# Shaping a nanobody against an HTH cro/C1-type protein

The starting design is a 118-residue nanobody modelled against an HTH cro/C1-type domain-containing protein, or possibly one domain of it. Every structure and binding outcome here comes from computation, and none has been measured.

Target: MSIKEAIDFLKQRGRFDSYAALARAAGMDRIRMQNIRAGVASPSVKEEFALAEACGMKPADAVALLEAAKDPESRSFWKKYSEVFRRPLNAPNRGRLLKA

Starting nanobody: QVQLVESGGGLVQAGGSLRLSCAASGSVSSISSTGWYRQAPGKERELVAAIIISSGFTYYADSVKGRFTISRDNAKNTVYLQMNSLKPEDTAVYYCAAEIKSTGRLYWGQGTQVTVSS

Folding the sequences together gives this model.
């Protein structure tokens, strides 16, 4: 999963109608978002937390997704953390994707 | 601090070519990437092409793939955009921007007008 694909997932999860809207909600410059999706920049950890908040995701889940996209060799590490933190993701009202 | 100076814009007939230059000065070693962006009247500024300085990775918007080429002269700290097969829809103000390694901050040039007549 690329950084672009991870951002696309976050946009869909947060129900934003544009990447500019996602960027605004996360306090990010629109051009910064374009550059990240183009593969010419990587999100900082601070930006990953802001994206999590904008999308109604637990920070651990959004950070794990984005960090694994930044460094594919770390995917198995982040997948472990995401699965651990995702068990509490059955908590209601994080979005319809969290309802089981 | 980074300063960027664009040059090479102008009026050109459809099908023609232009080469834009973006000369960087100041703290140039702090630049991680340089990109070209354009803004047509009534539209938002959009990324056209970019290059990562360390790896040479290049990005092109779909609308310019195969027609535009981004390149860099390391000795001159200058990034070029070769624009071939120009179309009237390429008419815009073209800006270069440089991203800083440590902060992700963008420094912008003043822009150069490109006008493509039919």
């Amino acid at each position: 999963m690329s950084i672009k694909e991870a951002i696309d997932f976050l946009k869909q999860r947060g129900r934003f109608d544009s990447y500019a809207a996602l960027a605004r909600a996360a306090g990010m410059d629109r051009i910064r978002m374009q550059n990240i999706r183009a593969g010419v920049a990587s999100p900082s950890v601070k930006e990953e937390f802001a994206l999590a908040e904008a999308c109604g995701m637990k920070p651990a889940d959004a950070v794990a997704l984005l960090e694994a996209a930044k460094d594919p060799e770390s995917r198995s590490f982040w997948k472990k953390y995401s699965e651990v933190f995702r068990r509490p993701l059955n908590a209601p009202n994080r979005g319809r994707l969290l309802k089981a | 601090q980074v300063q960027l100076v664009e040059s090479g814009g102008g009026l050109v007939q459809a099908g023609g070519s232009l080469r834009l230059s973006c000369a960087a000065s100041g703290s140039v070693s702090s630049i991680s990437s340089t990109g070209w962006y354009r803004q047509a009247p009534g539209k938002e500024r959009e990324l056209v092409a970019a290059i990562i300085i360390s790896s040479g990775f290049t990005y092109y918007a779909d609308s310019v793939k195969g027609r535009f080429t981004i390149s860099r002269d390391n000795a001159k700290n200058t990034v070029y955009l070769q624009m071939n097969s120009l179309k009237p829809e390429d008419t815009a103000v073209y800006y270069c921007a440089a991203e800083i390694k440590s902060t992700g901050r963008l420094y912008w040039g003043q822009g150069t007008q490109v006008t493509v007549s039919s």

Residues are numbered sequentially along each chain, without an antibody numbering scheme.

The nanobody's framework lies against a helical stretch of the target. Binder E44 forms a salt bridge with target R30, while binder R45 and L47 make backbone hydrogen bonds with target R30 and Q34. Binder Y37 and W108 cover target I31, and Y37 also hydrogen-bonds to target N35.

In CDR2, binder A50, I52 and F57 gather around V40 in a target loop, and binder Y59 rests on target A38. In CDR3, binder E99 pairs with target R32, and binder L106 leans on target I31.

Each step makes replacements in the binder and compares the result with the current lead, the best design up to that point.

## Step 1: F57H and Y59T

What do F57H and Y59T do to the strength of the complex?

They are predicted to weaken it, and the starting design stays the lead. These CDR2 aromatics cover target V40 and A38. Histidine is more polar and threonine much shorter, so nonpolar coverage may suffer. The variant has no reliable pose in which to check this.

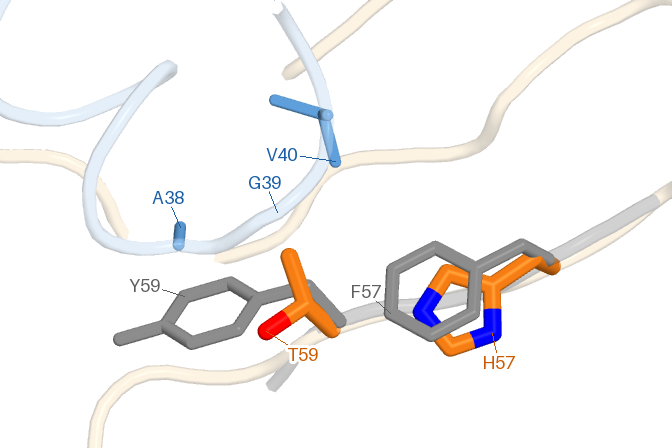
Binder F57H and Y59T beside target A38, G39 and V40, with old side chains gray, new ones orange and target residues blue. These views use one predicted model apiece and draw its polar contacts as dashes; the text counts only contacts that most of the models share.

## Step 2: S33I and L106N

What binding outcome is expected from S33I with L106N?

Binding is likely impaired, so the pair is dropped. Binder S33 in CDR1 only grazes target V40, while binder L106 meets target I31. Isoleucine adds branched bulk, and asparagine puts a polar amide by a hydrophobic partner. Either could be responsible, and the variant's placement is uncertain.

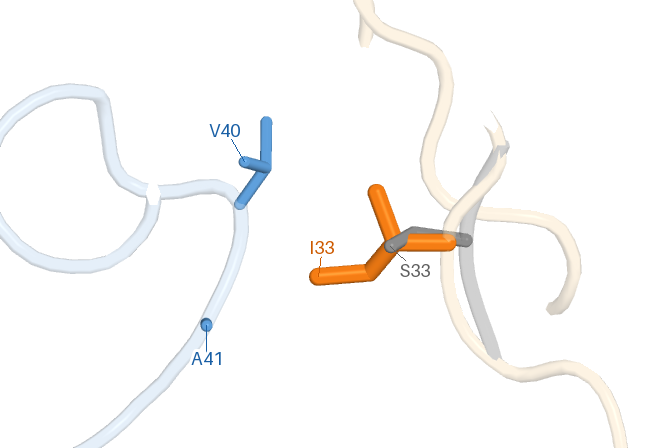
Binder S33I near target V40 and A41, overlaid on the earlier design's pose.

## Step 3: I52L and Y59R

How would I52L and Y59R change the interaction with the target?

They would weaken it, the prediction says, and neither is kept. Leucine shifts the branch point of a CDR2 side chain fitted against target V40. Arginine brings charge to target A38, which cannot balance it. Without a trustworthy pose, both explanations remain guesses.

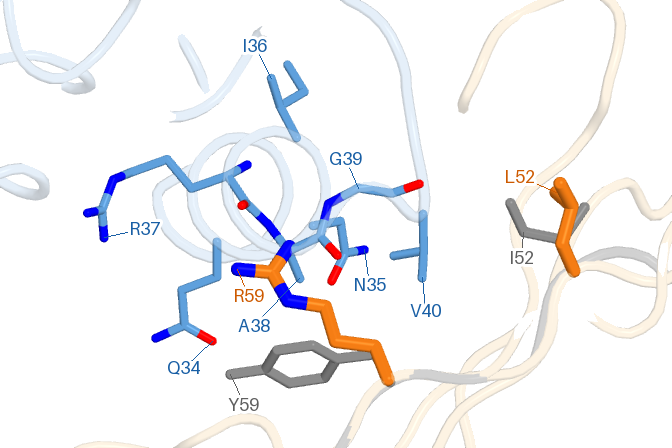
Binder I52L and Y59R along target Q34 to V40, overlaid on the earlier design's pose.

## Step 4: S33H and L106K

Is binding better after S33H and L106K, or not?

No, it is predicted to be worse, and the lead stands. Histidine enlarges the serine near target V40. Lysine replaces the leucine on target I31, bringing positive charge near target R32. Repulsion is plausible, but the model cannot place this variant with confidence.

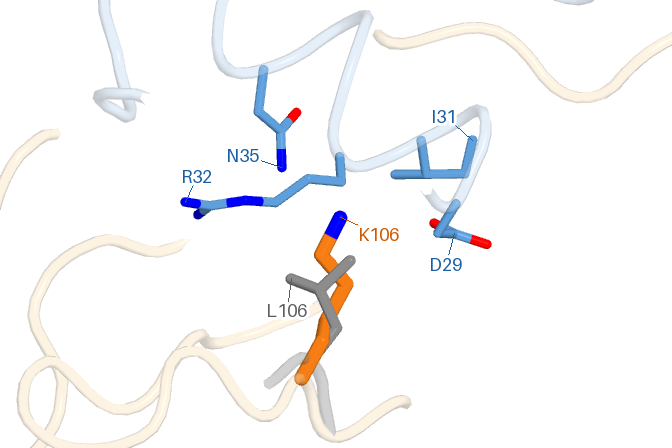
Binder L106K near target D29, I31, R32 and N35, overlaid on the earlier design's pose.

## Step 5: S32A and T34I

How is the binding outcome of S32A with T34I best described?

Predicted binding improves, and this becomes the current lead. Neither CDR1 position keeps a consistent contact with the target before or after, so contacts do not explain the gain. Exchanging hydroxyl groups for nonpolar ones might help the loop settle into a useful shape.

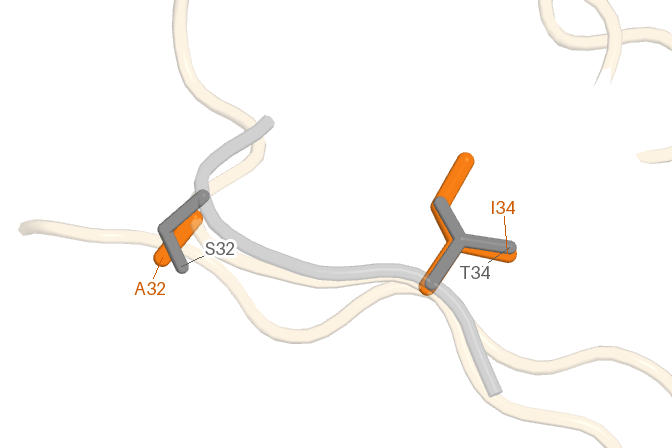
Binder S32A and T34I, with no target residue close enough to draw.

## Step 6: S55T and G104N

What do S55T and G104N do to the strength of the complex?

They strengthen it in the prediction, and both join the lead. Position 55 in CDR2 stays clear of the target. In CDR3, G104 only brushes target R32, whereas asparagine lies against it, offering a polar amide to a charged neighbour. That contact is the likelier source of the gain, though the replacements are not tested separately.

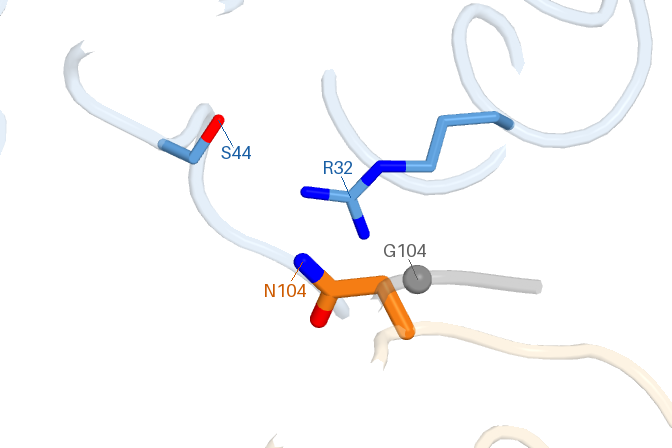
Binder G104N beside target R32 and S44.

## Step 7: E99Y

What is expected of E99Y relative to the current lead?

Binding is likely to be greatly impaired, so glutamate stays. Binder E99 makes a salt bridge with target R32 and a hydrogen bond with target N35. Tyrosine gives up both and rests on target A41. Binder N104 and L106 also lose their hold on target R32 and I31. This lone replacement suggests that the acid anchors CDR3.

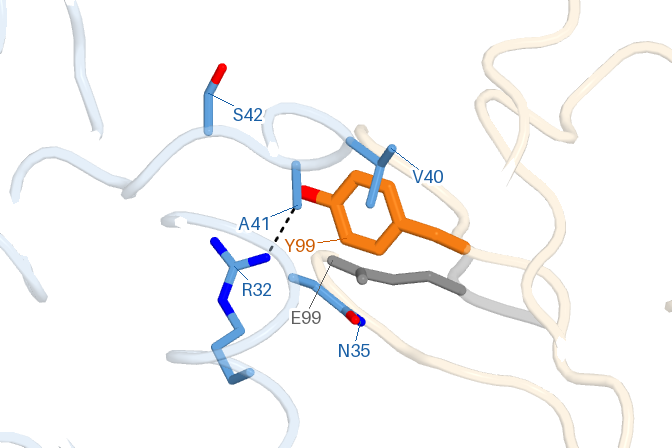
Binder E99Y among target R32, N35, V40, A41 and S42.

## Step 8: S33F

How would S33F change the interaction with the target?

It would strengthen it, by prediction, and the variant becomes the current lead. Where serine scarcely reaches target V40, phenylalanine spans both V40 and N35. Binder Y37 also settles against target N35.

There are costs: binder E99 loses its hydrogen bond to target N35, and binder L106 loosens from target I31. The broad ring appears to fill enough space to outweigh them.

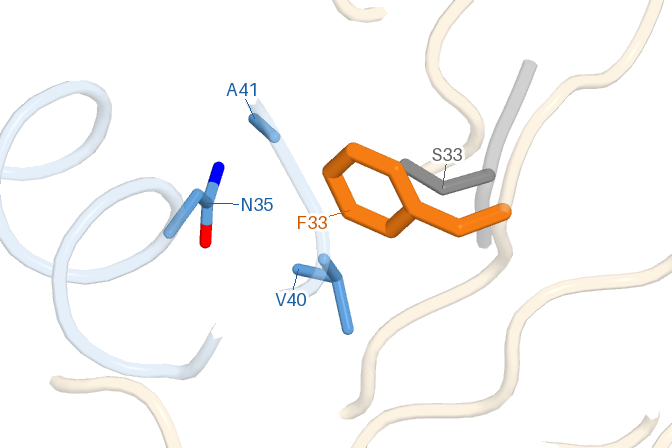
Binder S33F beside target N35, V40 and A41.

## Step 9: I52L and Y59M

Is binding better after I52L and Y59M, or not?

No, it is predicted to be much worse, and the pair is discarded. The original side chains sit on target V40 and A38. Both replacements are hydrophobic, yet no dependable pose emerges, hinting that shape matters here. I52L also features in step 3, but again with a partner, so its own effect is unknown.

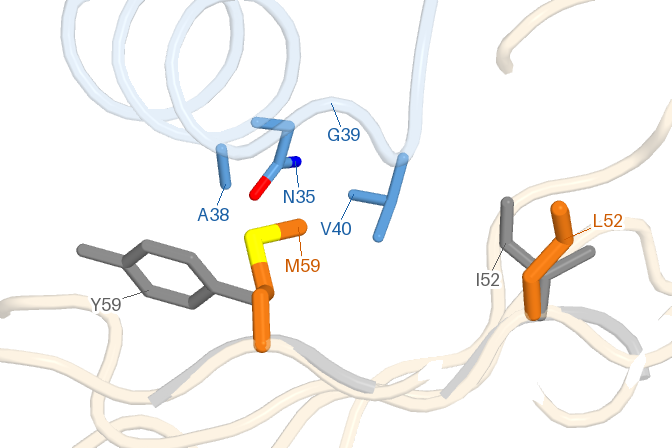
Binder I52L and Y59M near target N35, A38, G39 and V40, overlaid on the earlier design's pose.

## Step 10: E99Y and N104D

How is the binding outcome of E99Y with N104D best described?

Predicted binding is severely impaired, and the lead is unchanged. In the lead, binder E99 forms its salt bridge with target R32, and binder N104 now hydrogen-bonds to that arginine too. An acid at 104 apparently cannot make up for losing the one at 99, although the variant's pose is too uncertain to show why.

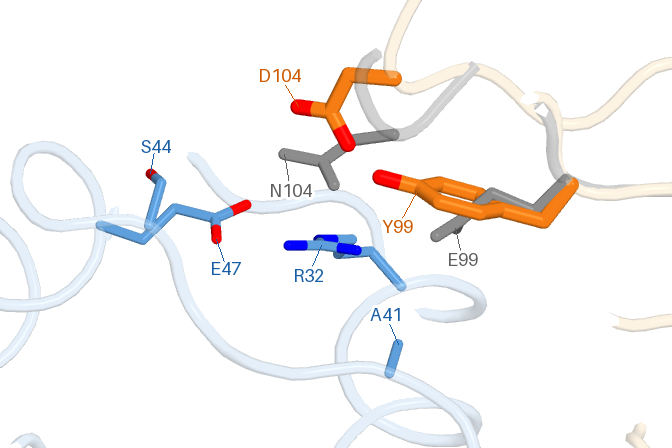
Binder E99Y and N104D near target R32, A41, S44 and E47, overlaid on the earlier design's pose.

## Step 11: F57Y and Y59S

What do F57Y and Y59S do to the strength of the complex?

Nothing notable is predicted, so the lead stays. Tyrosine at 57 keeps the ring's contact with target G39 and V40, and serine at 59 still touches target A38. Both new hydroxyls hydrogen-bond to the backbone of A38, perhaps offsetting the lost bulk. Position 59 can therefore do without a ring, at least alongside Y57.

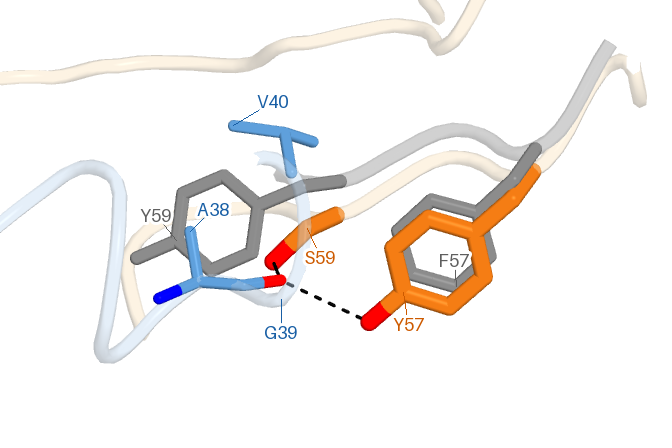
Binder F57Y and Y59S beside target A38, G39 and V40.

## Step 12: F33Y

What binding outcome is expected from F33Y?

Binding is likely comparable, and phenylalanine is retained. Tyrosine preserves the contacts with target N35 and V40, reaches target A41 and adds a hydrogen bond to N35. The ring seems to do the useful work, while the new bond may only repay the cost of taking a hydroxyl out of water.

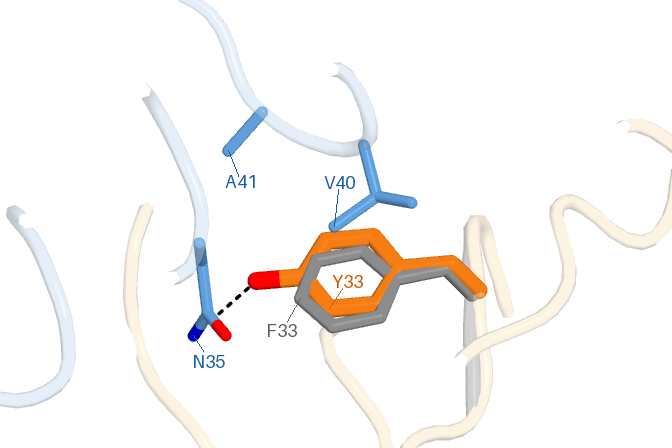
Binder F33Y beside target N35, V40 and A41.

## Step 13: F57P and L106I

How would F57P and L106I change the interaction with the target?

They are expected to weaken it, and neither is carried forward. Proline gives up the ring's contact with target G39 and V40. Isoleucine at 106 only skims target I31 and N35, as leucine does. Elsewhere, binder Y37 eases off target N35, and binder N104 loses its hydrogen bond to target R32. The missing ring is the likelier cause.

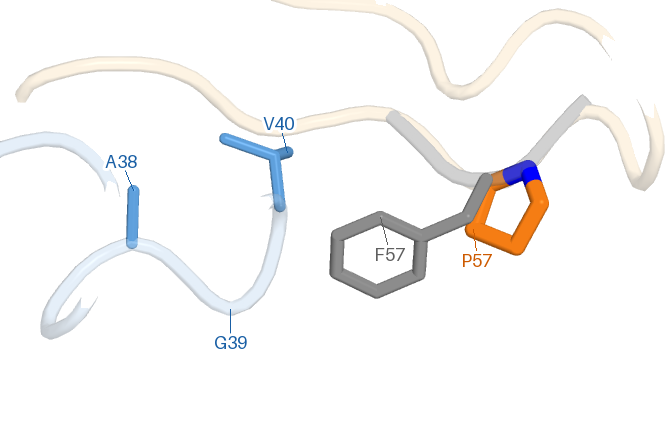
Binder F57P near target A38, G39 and V40.

## Step 14: F33L and Y59I

Is binding better after F33L and Y59I, or not?

No, the prediction is far worse, so the lead holds. Aliphatic side chains replace the ring on target N35 and V40 and the ring on target A38. They may cover these surfaces less well, but the model finds no convincing arrangement for the complex.

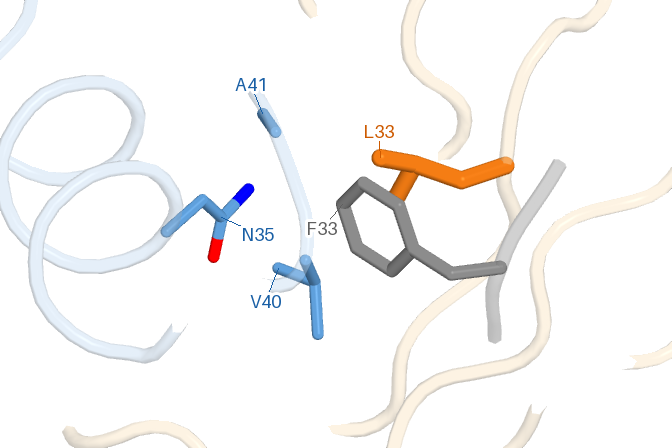
Binder F33L near target N35, V40 and A41.

## Step 15: Y59F and N104W

How is the binding outcome of Y59F with N104W best described?

Predicted binding falls sharply, and both are rejected. Phenylalanine still meets target A38, and tryptophan still lies against target R32, but the asparagine's hydrogen bond is gone. That seems a small change for so large a drop. A bulky indole in polar surroundings, or the missing hydroxyl at 59, may contribute.

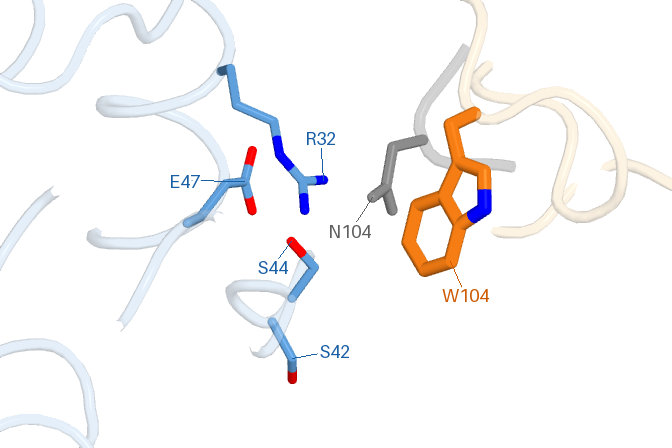
Binder N104W among target R32, S42, S44 and E47.

## Step 16: F33L and N104T

What do F33L and N104T do to the strength of the complex?

They weaken it in the model, leaving the lead in place. Leucine touches target V40 and A41 but leaves N35, and binder Y37 also loosens from N35. Threonine meets target R32 without hydrogen-bonding to it. Binder R45 and L106 gain contact with target I31, and binder E99 regains its bond to target N35, but these apparently fail to compensate.

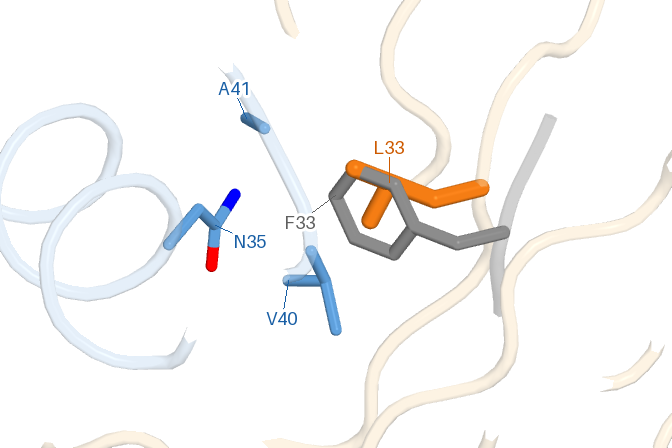
Binder F33L beside target N35, V40 and A41.

## Step 17: F33L and E99D

What is expected of F33L with E99D relative to the current lead?

Binding is likely to be much poorer, and the pair is set aside. Leucine removes the ring over target N35 and V40. Aspartate keeps the charge but is one carbon shorter, so it may struggle to reach target R32. No credible pose confirms this, and the two effects cannot be separated.

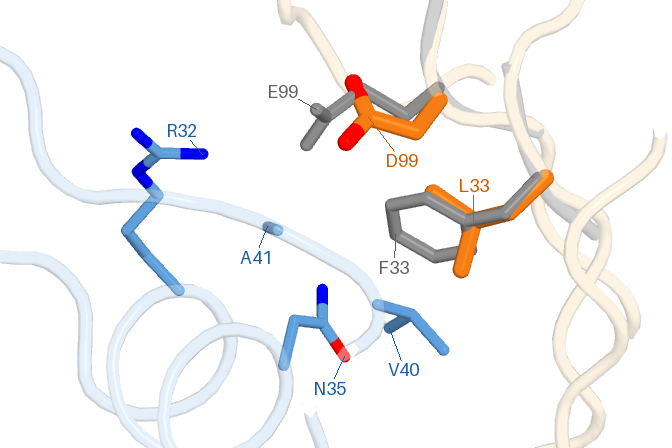
Binder F33L and E99D near target R32, N35, V40 and A41, overlaid on the earlier design's pose.

## The resulting design

The best design is the one from step 8, carrying S32A, S33F, T34I, S55T and G104N. It is predicted to bind far better than the start, with a confidently modelled interface.

Final nanobody: QVQLVESGGGLVQAGGSLRLSCAASGSVSSIAFIGWYRQAPGKERELVAAIIISTGFTYYADSVKGRFTISRDNAKNTVYLQMNSLKPEDTAVYYCAAEIKSTNRLYWGQGTQVTVSS

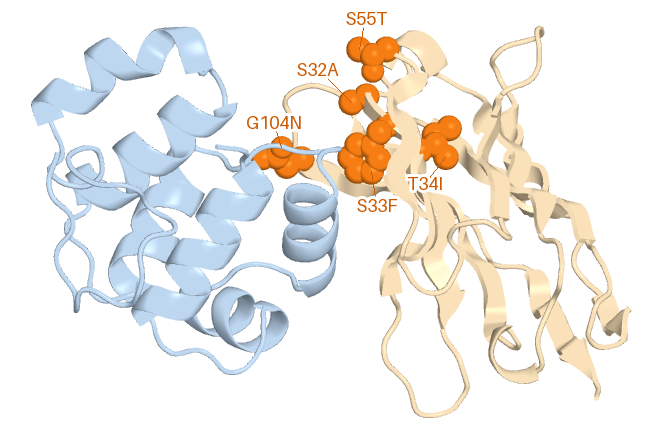
The whole final complex, with the target pale blue, the binder pale orange and side chains that differ from the start as orange spheres.

## What this target wants from a binder

The predictions favor nonpolar cover around target V40, supplied by binder A50, I52 and rings at 33 and 57. Phenylalanine and tyrosine do comparably at 33, where the ring also spans target N35. Tyrosine at 59 suits target A38, and serine is tolerated there together with Y57.

At target R32, they favor glutamate at binder position 99, supported by a modest polar side chain such as asparagine at 104. Framework residues Y37, E44, R45, L47 and W108 hold the target's helical stretch from R30 to N35, though no step tests replacing them.

The clearest thing to avoid is trading E99 for tyrosine. Paired replacements also argue, less directly, against shortening that acid, removing the rings at 33 or 57, reshaping I52, placing tryptophan at 104 or making 106 polar. Extra hydrogen bonds alone do not assure better predicted binding, and the one gain traced to a single replacement comes from laying a ring across target N35 and V40.